The target is a putative leucine-rich repeat domain, L domain-containing protein from Rosa chinensis.

Target sequence: MRFCENLETIPSSDKLTSLRSLEIRGCNKLTCLPNGLPASSQSCNLTRLKELTIGPFCEELDAFPAFQAIPQLESLKIYGWRKLKSLPEQIQHLPSLRHMKILGFHGVEAIPEWLGNLASLEDLTIQGCASLKYLPSVEAMQRLTKLKEIDIIGCPLLEERCTEESGPELHKIRHLPFIKIGDTRIEN

Starting minibinder: QEISLALGGIDLDELVEIILEAIENDRSSREVWIRFRKRVAADEDGLDAEMFTYFLFELLDYIEDRGGRVSREELREVMEELKDEYIRIFENR

Co-folded model of the target and the binder:
Amino acid sequence: MRFCENLETIPSSDKLTSLRSLEIRGCNKLTCLPNGLPASSQSCNLTRLKELTIGPFCEELDAFPAFQAIPQLESLKIYGWRKLKSLPEQIQHLPSLRHMKILGFHGVEAIPEWLGNLASLEDLTIQGCASLKYLPSVEAMQRLTKLKEIDIIGCPLLEERCTEESGPELHKIRHLPFIKIGDTRIEN
Amino acid sequence: QEISLALGGIDLDELVEIILEAIENDRSSREVWIRFRKRVAADEDGLDAEMFTYFLFELLDYIEDRGGRVSREELREVMEELKDEYIRIFENR
Repeated sequence: MRFCENLETIPSSDKLTSLRSLEIRGCNKLTCLPNGLPASSQSCNLTRLKELTIGPFCEELDAFPAFQAIPQLESLKIYGWRKLKSLPEQIQHLPSLRHMKILGFHGVEAIPEWLGNLASLEDLTIQGCASLKYLPSVEAMQRLTKLKEIDIIGCPLLEERCTEESGPELHKIRHLPFIKIGDTRIEN
Repeated sequence: QEISLALGGIDLDELVEIILEAIENDRSSREVWIRFRKRVAADEDGLDAEMFTYFLFELLDYIEDRGGRVSREELREVMEELKDEYIRIFENR
């Protein structure tokens, strides 16, 4: 499923229960995914979804579209916009998430501590986050026991704080097997 | 005109050649980003920078998913699809 310019909600249907991949792009008026209404367990129609792409959007929405846990989701790619000042906290409820990519969260300054709740996370890619300065604490990063690779590119402020000899952010990820920061690669 | 303006005046044919050169020399998509980030940062209107970030990283993701095995024809097709999507997205802003 791809592109829904004027859609405010995605209708629930039996056809959604078999979807493995969903791509929602250019949906200016979207307020939630089918399973995204607060406190609604009957909205878990995306029970087989493995891959989800959300964005880009034509307008700067007031908030990221709501969604609940998608129990089998393994791969998430999300696009930000300038007005959005934090990553959507709903991401922390994705128990099977292995691959996460964020792109264009221009107004976000810090990756939140709840990132450490993504116990299945194997790789994290952070692209084009111009204001990003801070990773979560070393304690939160160490809770990601399956995390093998972090890839940071197009994030000049975070890159600077990771690559300087006295930079305060590198120690938070130095334990990872594979680290890509701008031009720099560190293998442990 | 739309992608050329968004990319800070970068010729799409020039970008194809740079990407193919990087592939031939086993260079990463990161080197492509670094070569063009300065041109993106020089765009004072801001819209071109946002469009370029989306366009380039999505293109580079496509290439990396294929292990760098992308033909000139494939690159042009992906660029045309992204151009059409960018026009649709940003004309509504």

All structures and effects here are computed predictions, and none has been confirmed by experiment.

## Variant 1

What happens when the binder's helix 4 takes glutamate 85 to glutamine and arginine 88 to leucine?

Prediction: Binding weakens, and no reliable pose emerges. Glu85 had formed salt bridges with target Arg2 and Arg25, while Arg88 only grazed the target. Neither mutation can be blamed alone, and the starting design remains the incumbent.

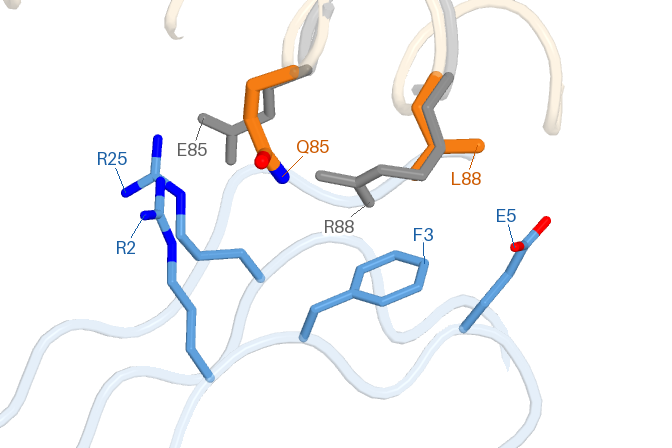
Gln85 and Leu88 overlaid on the earlier pose near target Arg2, Glu5 and Arg25, with old side chains gray, new ones orange and target residues blue. In every panel, a dashed line is a polar contact in that particular model; the description keeps to bonds found in a majority of the models.

## Variant 2

Does shortening glutamate 58 to aspartate, in helix 3, matter?

Prediction: Affinity rises, and this variant becomes the incumbent. Asp58 keeps the salt bridge to target Arg25 and the hydrogen bond to Tyr79, adds a bridge to Lys77, and no longer sits near the negative Glu23. The shorter side chain probably places its charge better.

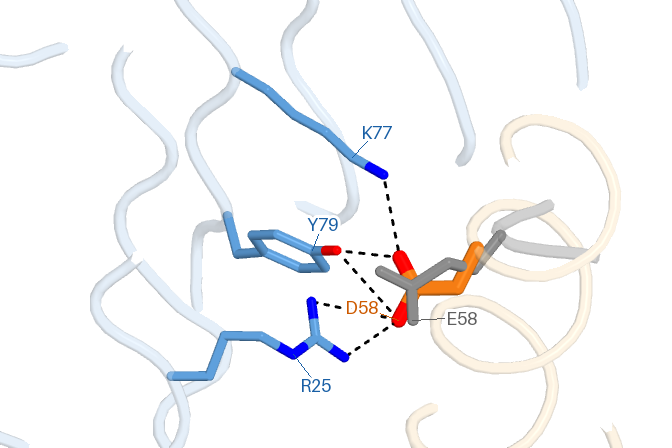
Glutamate 58 to aspartate, with target Arg25, Lys77 and Tyr79.

## Variant 3

What about reversing a charge, arginine 88 to glutamate?

Prediction: Affinity holds about steady, so the incumbent stays. A salt bridge with target Glu5 gives way to neighboring negative charges, suggesting that this pairing contributes little.

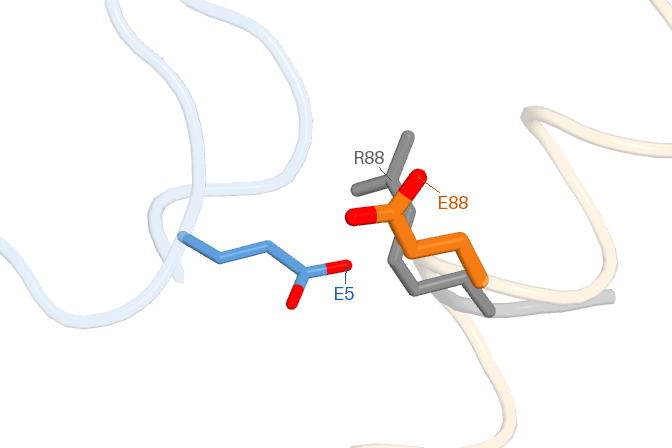
Arginine 88 to glutamate, beside target Glu5.

## Variant 4

How does the binder take glutamate 31 to phenylalanine in helix 2, plus arginine 93 to leucine at its tail?

Prediction: Binding is essentially unchanged, and neither mutation is kept. Neither residue at position 31 engages the target consistently, and Leu93 rests against target Cys58 as arginine did.

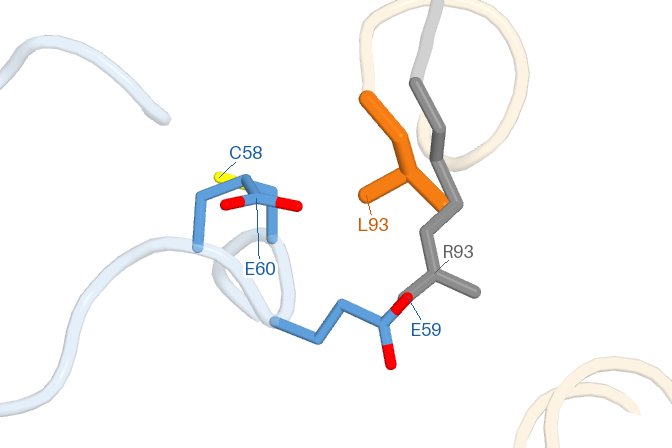
Arginine 93 to leucine, near target Cys58, Glu59 and Glu60.

## Variant 5

What follows from glutamate 50 to aspartate in helix 3 and isoleucine 89 to arginine in helix 4?

Prediction: Affinity falls sharply, with no dependable pose, and the variant is dropped. Glu50 had paired with target Arg82, and Ile89 had nestled against Gly26 and Pro56. A long, charged arginine may fit that spot poorly, though the shorter acid could also contribute.

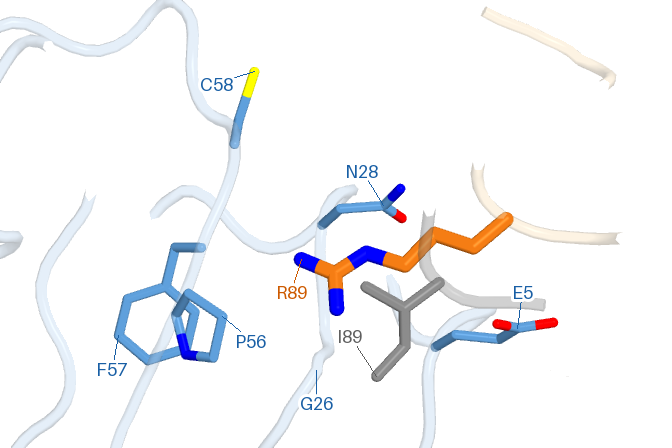
Isoleucine 89 to arginine, near target Gly26, Asn28 and Pro56.

## Variant 6

What does phenylalanine 57 to asparagine do in helix 3?

Prediction: This variant binds far more weakly, cannot be placed with confidence, and is discarded. The ring had covered target Leu103, Gln127 and Ile153. A small, polar amide probably cannot replace that hydrophobic packing.

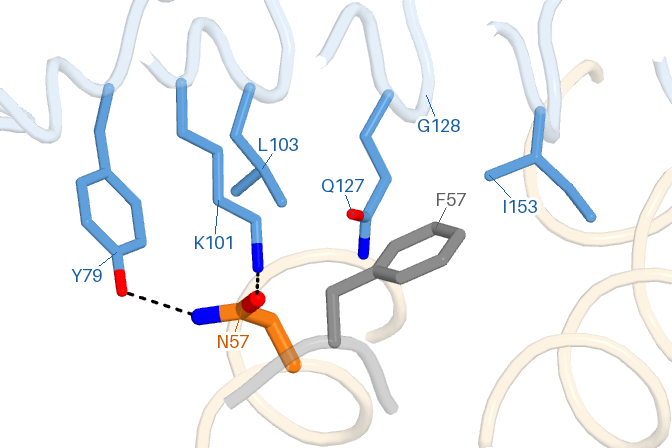
Phenylalanine 57 to asparagine, among target Leu103, Gln127 and Ile153.

## Variant 7

How do isoleucine 34 to valine, in helix 2, and glutamate 85 to lysine fare together?

Prediction: Binding weakens greatly, leaving the incumbent in place. Val34 still touches target Asp183, but Lys85 pairs with Glu5 instead of Arg2 and Arg25. The pose shifts, and binder Glu50 loses its bridge to target Arg82. Repulsion between lysine and the target's arginines is a plausible, unisolated cause.

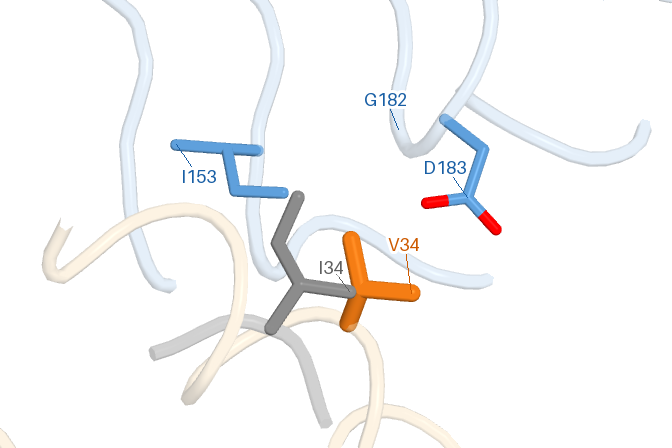
Isoleucine 34 to valine, near target Ile153, Gly182 and Asp183.

## Variant 8

What of isoleucine 89 to asparagine, with asparagine 92 to arginine in the tail?

Prediction: Affinity drops steeply and the pose is uncertain, so both are set aside. Asn92 had hardly met the target, which makes the loss of Ile89's nonpolar contact with target Gly26 and Pro56 the likelier explanation.

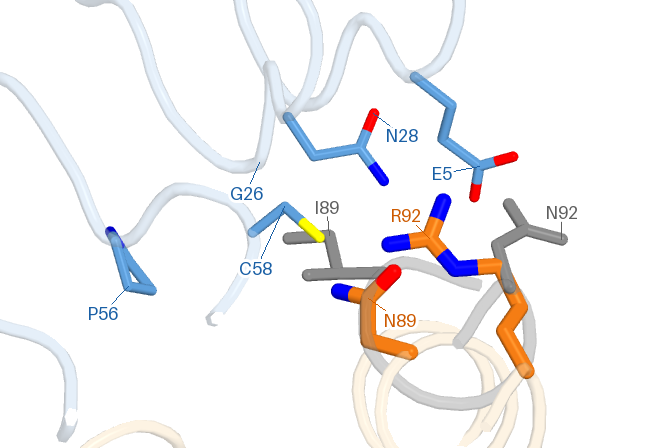
Asn89 and Arg92, near target Glu5, Gly26, Asn28 and Pro56.

## Variant 9

Is anything altered by arginine 37 to lysine in helix 2 and phenylalanine 90 to tryptophan in helix 4?

Prediction: Affinity stays about level, and the incumbent stands. Position 37 has no lasting contact either way. Trp90 gives up phenylalanine's contact with target Cys58, apparently at little cost.

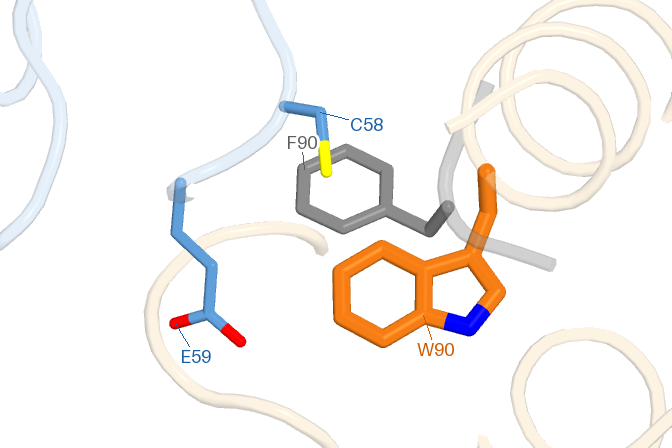
Phenylalanine 90 to tryptophan, near target Cys58 and Glu59.

## Variant 10

Where do glycine 46 to serine, in a loop, and arginine 88 to alanine lead?

Prediction: The variant binds about as tightly as the incumbent, which is retained. Position 46 still only brushes target Arg82, and the bridge from Arg88 to target Glu5 again looks dispensable.

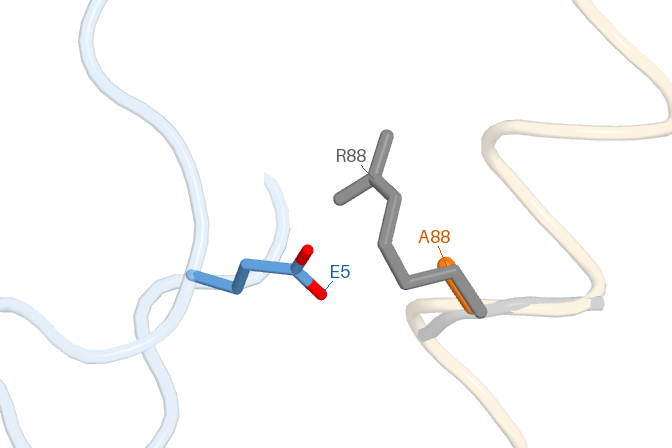
Arginine 88 to alanine, beside target Glu5.

## Variant 11

What if glutamate 31 to arginine accompanies a reversion, aspartate 58 to glutamate?

Prediction: Affinity falls, so Asp58 stays and Arg31 is not adopted. Position 31 remains disengaged, while Glu58 keeps its bridge to target Arg25 but loses Lys77 and Tyr79. This agrees with the earlier preference for the shorter acid.

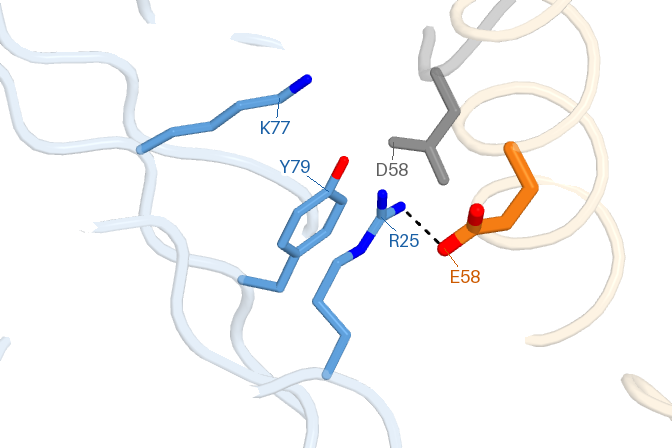
Aspartate 58 to glutamate, with target Arg25, Lys77 and Tyr79.

## Variant 12

What comes of isoleucine 34 to serine and glutamate 50 to arginine?

Prediction: Binding strengthens, and both mutations enter the incumbent. Ser34 largely withdraws from target Asp183. Arg50 trades the bridge to target Arg82 for one to Glu59, despite lying near Arg82's positive charge. Binder Tyr54 also gains a hydrogen bond to the backbone of target Gly104. The credit cannot be divided between the mutations.

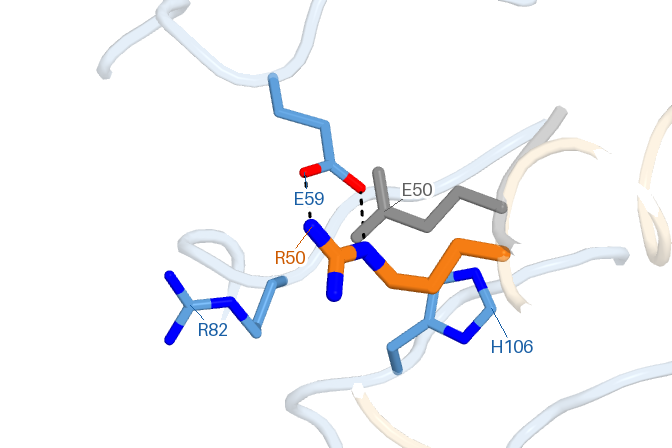
Glutamate 50 to arginine, with target Glu59, Arg82 and His106.

## Variant 13

How does the interface respond to glutamate 85 to tyrosine and arginine 93 to glutamine?

Prediction: The variant binds more weakly and is not kept. Tyr85 replaces the salt bridges with hydrogen bonds to target Arg25, and Gln93 hydrogen-bonds to the backbone of target Glu59. These may not offset losses elsewhere, including binder Tyr54's bond to target Gly104.

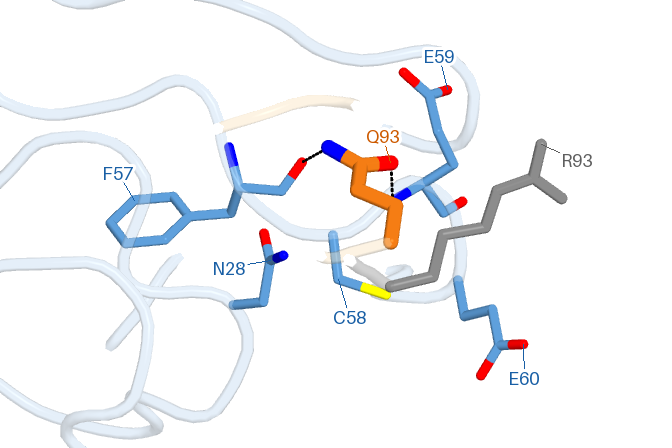
Arginine 93 to glutamine, near target Cys58, Glu59 and Glu60.

## Variant 14

What is the effect of tyrosine 54 to histidine, in helix 3, with isoleucine 89 to threonine?

Prediction: Affinity falls a long way, without a trustworthy pose, and the incumbent holds. Tyr54 had lain against target Tyr79 and Leu103 and hydrogen-bonded to Gly80, Gly104 and His106. Histidine has less reach and threonine less nonpolar surface, so either could be responsible.

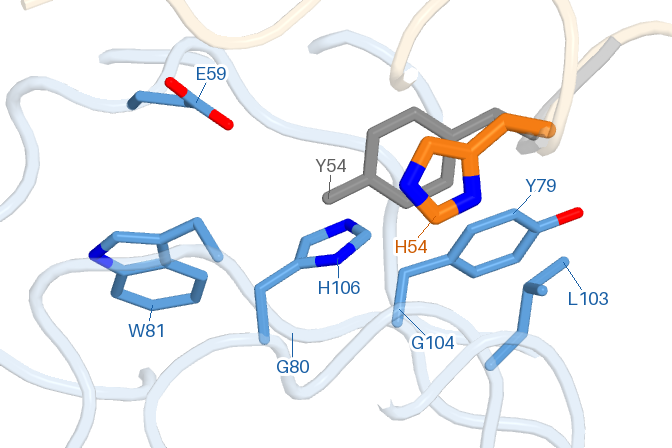
Tyrosine 54 to histidine, overlaid on the earlier pose near target Tyr79, Gly80, Leu103 and His106.

## Variant 15

What happens with arginine 37 to methionine and glutamate 85 to leucine?

Prediction: This variant binds more tightly and takes over as the incumbent. Unlike arginine, Met37 settles against target Gly128 and Gly154, where the absence of side chains may leave room for a flexible, nonpolar group. Leu85 only skims target Arg25, so the former salt bridges are not essential here. Met37 is the likelier source of the gain, but is not tested alone.

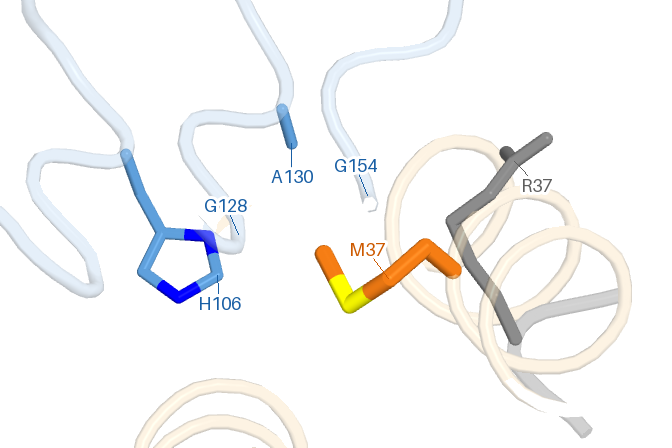
Arginine 37 to methionine near target Gly128 and Gly154, with the old binder overlaid on the new pose.

## Variant 16

What about aspartate 11 to serine, in a loop, and threonine 53 to leucine, in helix 3?

Prediction: Binding weakens markedly, and neither is carried forward. Position 11 makes no regular contact. Thr53 had hydrogen-bonded to target His106 and fitted against Gly128, whereas leucine has no hydroxyl and scarcely reaches either. Binder Met37 also loses target Gly128, suggesting that the larger side chain disturbs the local fit.

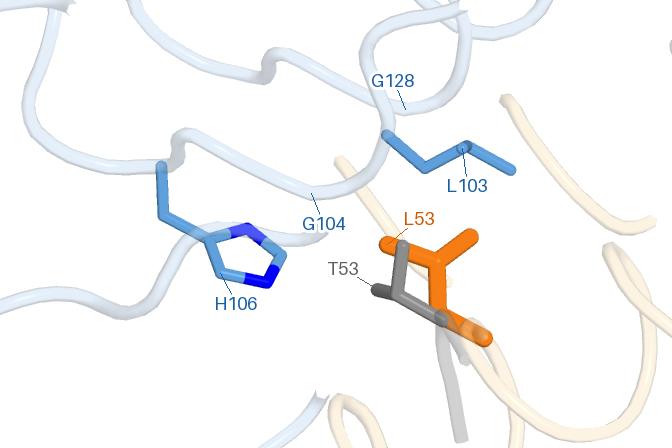
Threonine 53 to leucine, near target Gly104, His106 and Gly128.

## Variant 17

How do aspartate 45 to glutamate, in a loop, and phenylalanine 57 to isoleucine compare with the incumbent?

Prediction: Affinity is much lower, and the incumbent stays. Position 45 loses only a glancing contact with target His106. Ile57 still meets target Leu103 and Gln127 but misses Gly128, Ile153 and Gly154. Hydrophobicity alone seems insufficient without the ring's breadth.

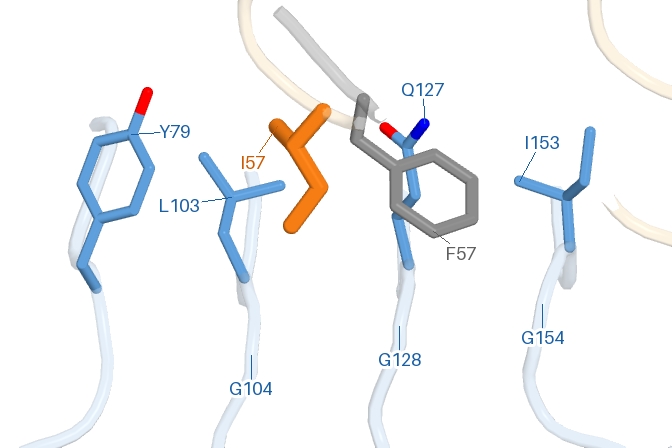
Phenylalanine 57 to isoleucine, among target Leu103, Gln127, Gly128, Ile153 and Gly154.

## What the target wants

Variant 15 is the best overall, carrying Ser34, Met37, Arg50, Asp58 and Leu85. It has a confidently modelled interface and is predicted to bind far more tightly than the starting design.

Final sequence: QEISLALGGIDLDELVEIILEAIENDRSSREVWSRFMKRVAADEDGLDARMFTYFLFDLLDYIEDRGGRVSREELREVMEELKDLYIRIFENR

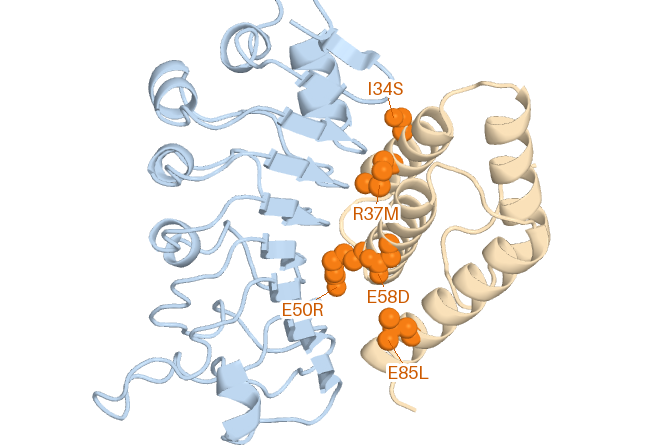
The final complex, with the target pale blue, the binder pale orange and side chains that differ from the start as orange spheres.

The predictions favor an interface built around binder helix 3: a broad aromatic ring at 57 over target Leu103 and Ile153, a short acid at 58 between target Arg25 and Lys77, and, less certainly, Tyr54 against target Tyr79 and a small hydroxyl side chain at 53 beside target His106. Binder Asp61, never varied, bridges to target Lys77 and Lys101, as binder Arg30 does to target Asp151.

On the flanks, they favor nonpolar side chains, with Met37 over the target's glycines and Ile89 by target Gly26, though the evidence comes from paired mutations. Arg50 and Ser34 are favored together, but the final model lacks Arg50's bridge to target Glu59. Binder positions 31 and 88 appear tolerant.

The predictions argue against losing the ring at 57 or lengthening the acid at 58 and, more tentatively, against bulk at 53, histidine at 54, lysine at 85 and polar or charged residues at 89.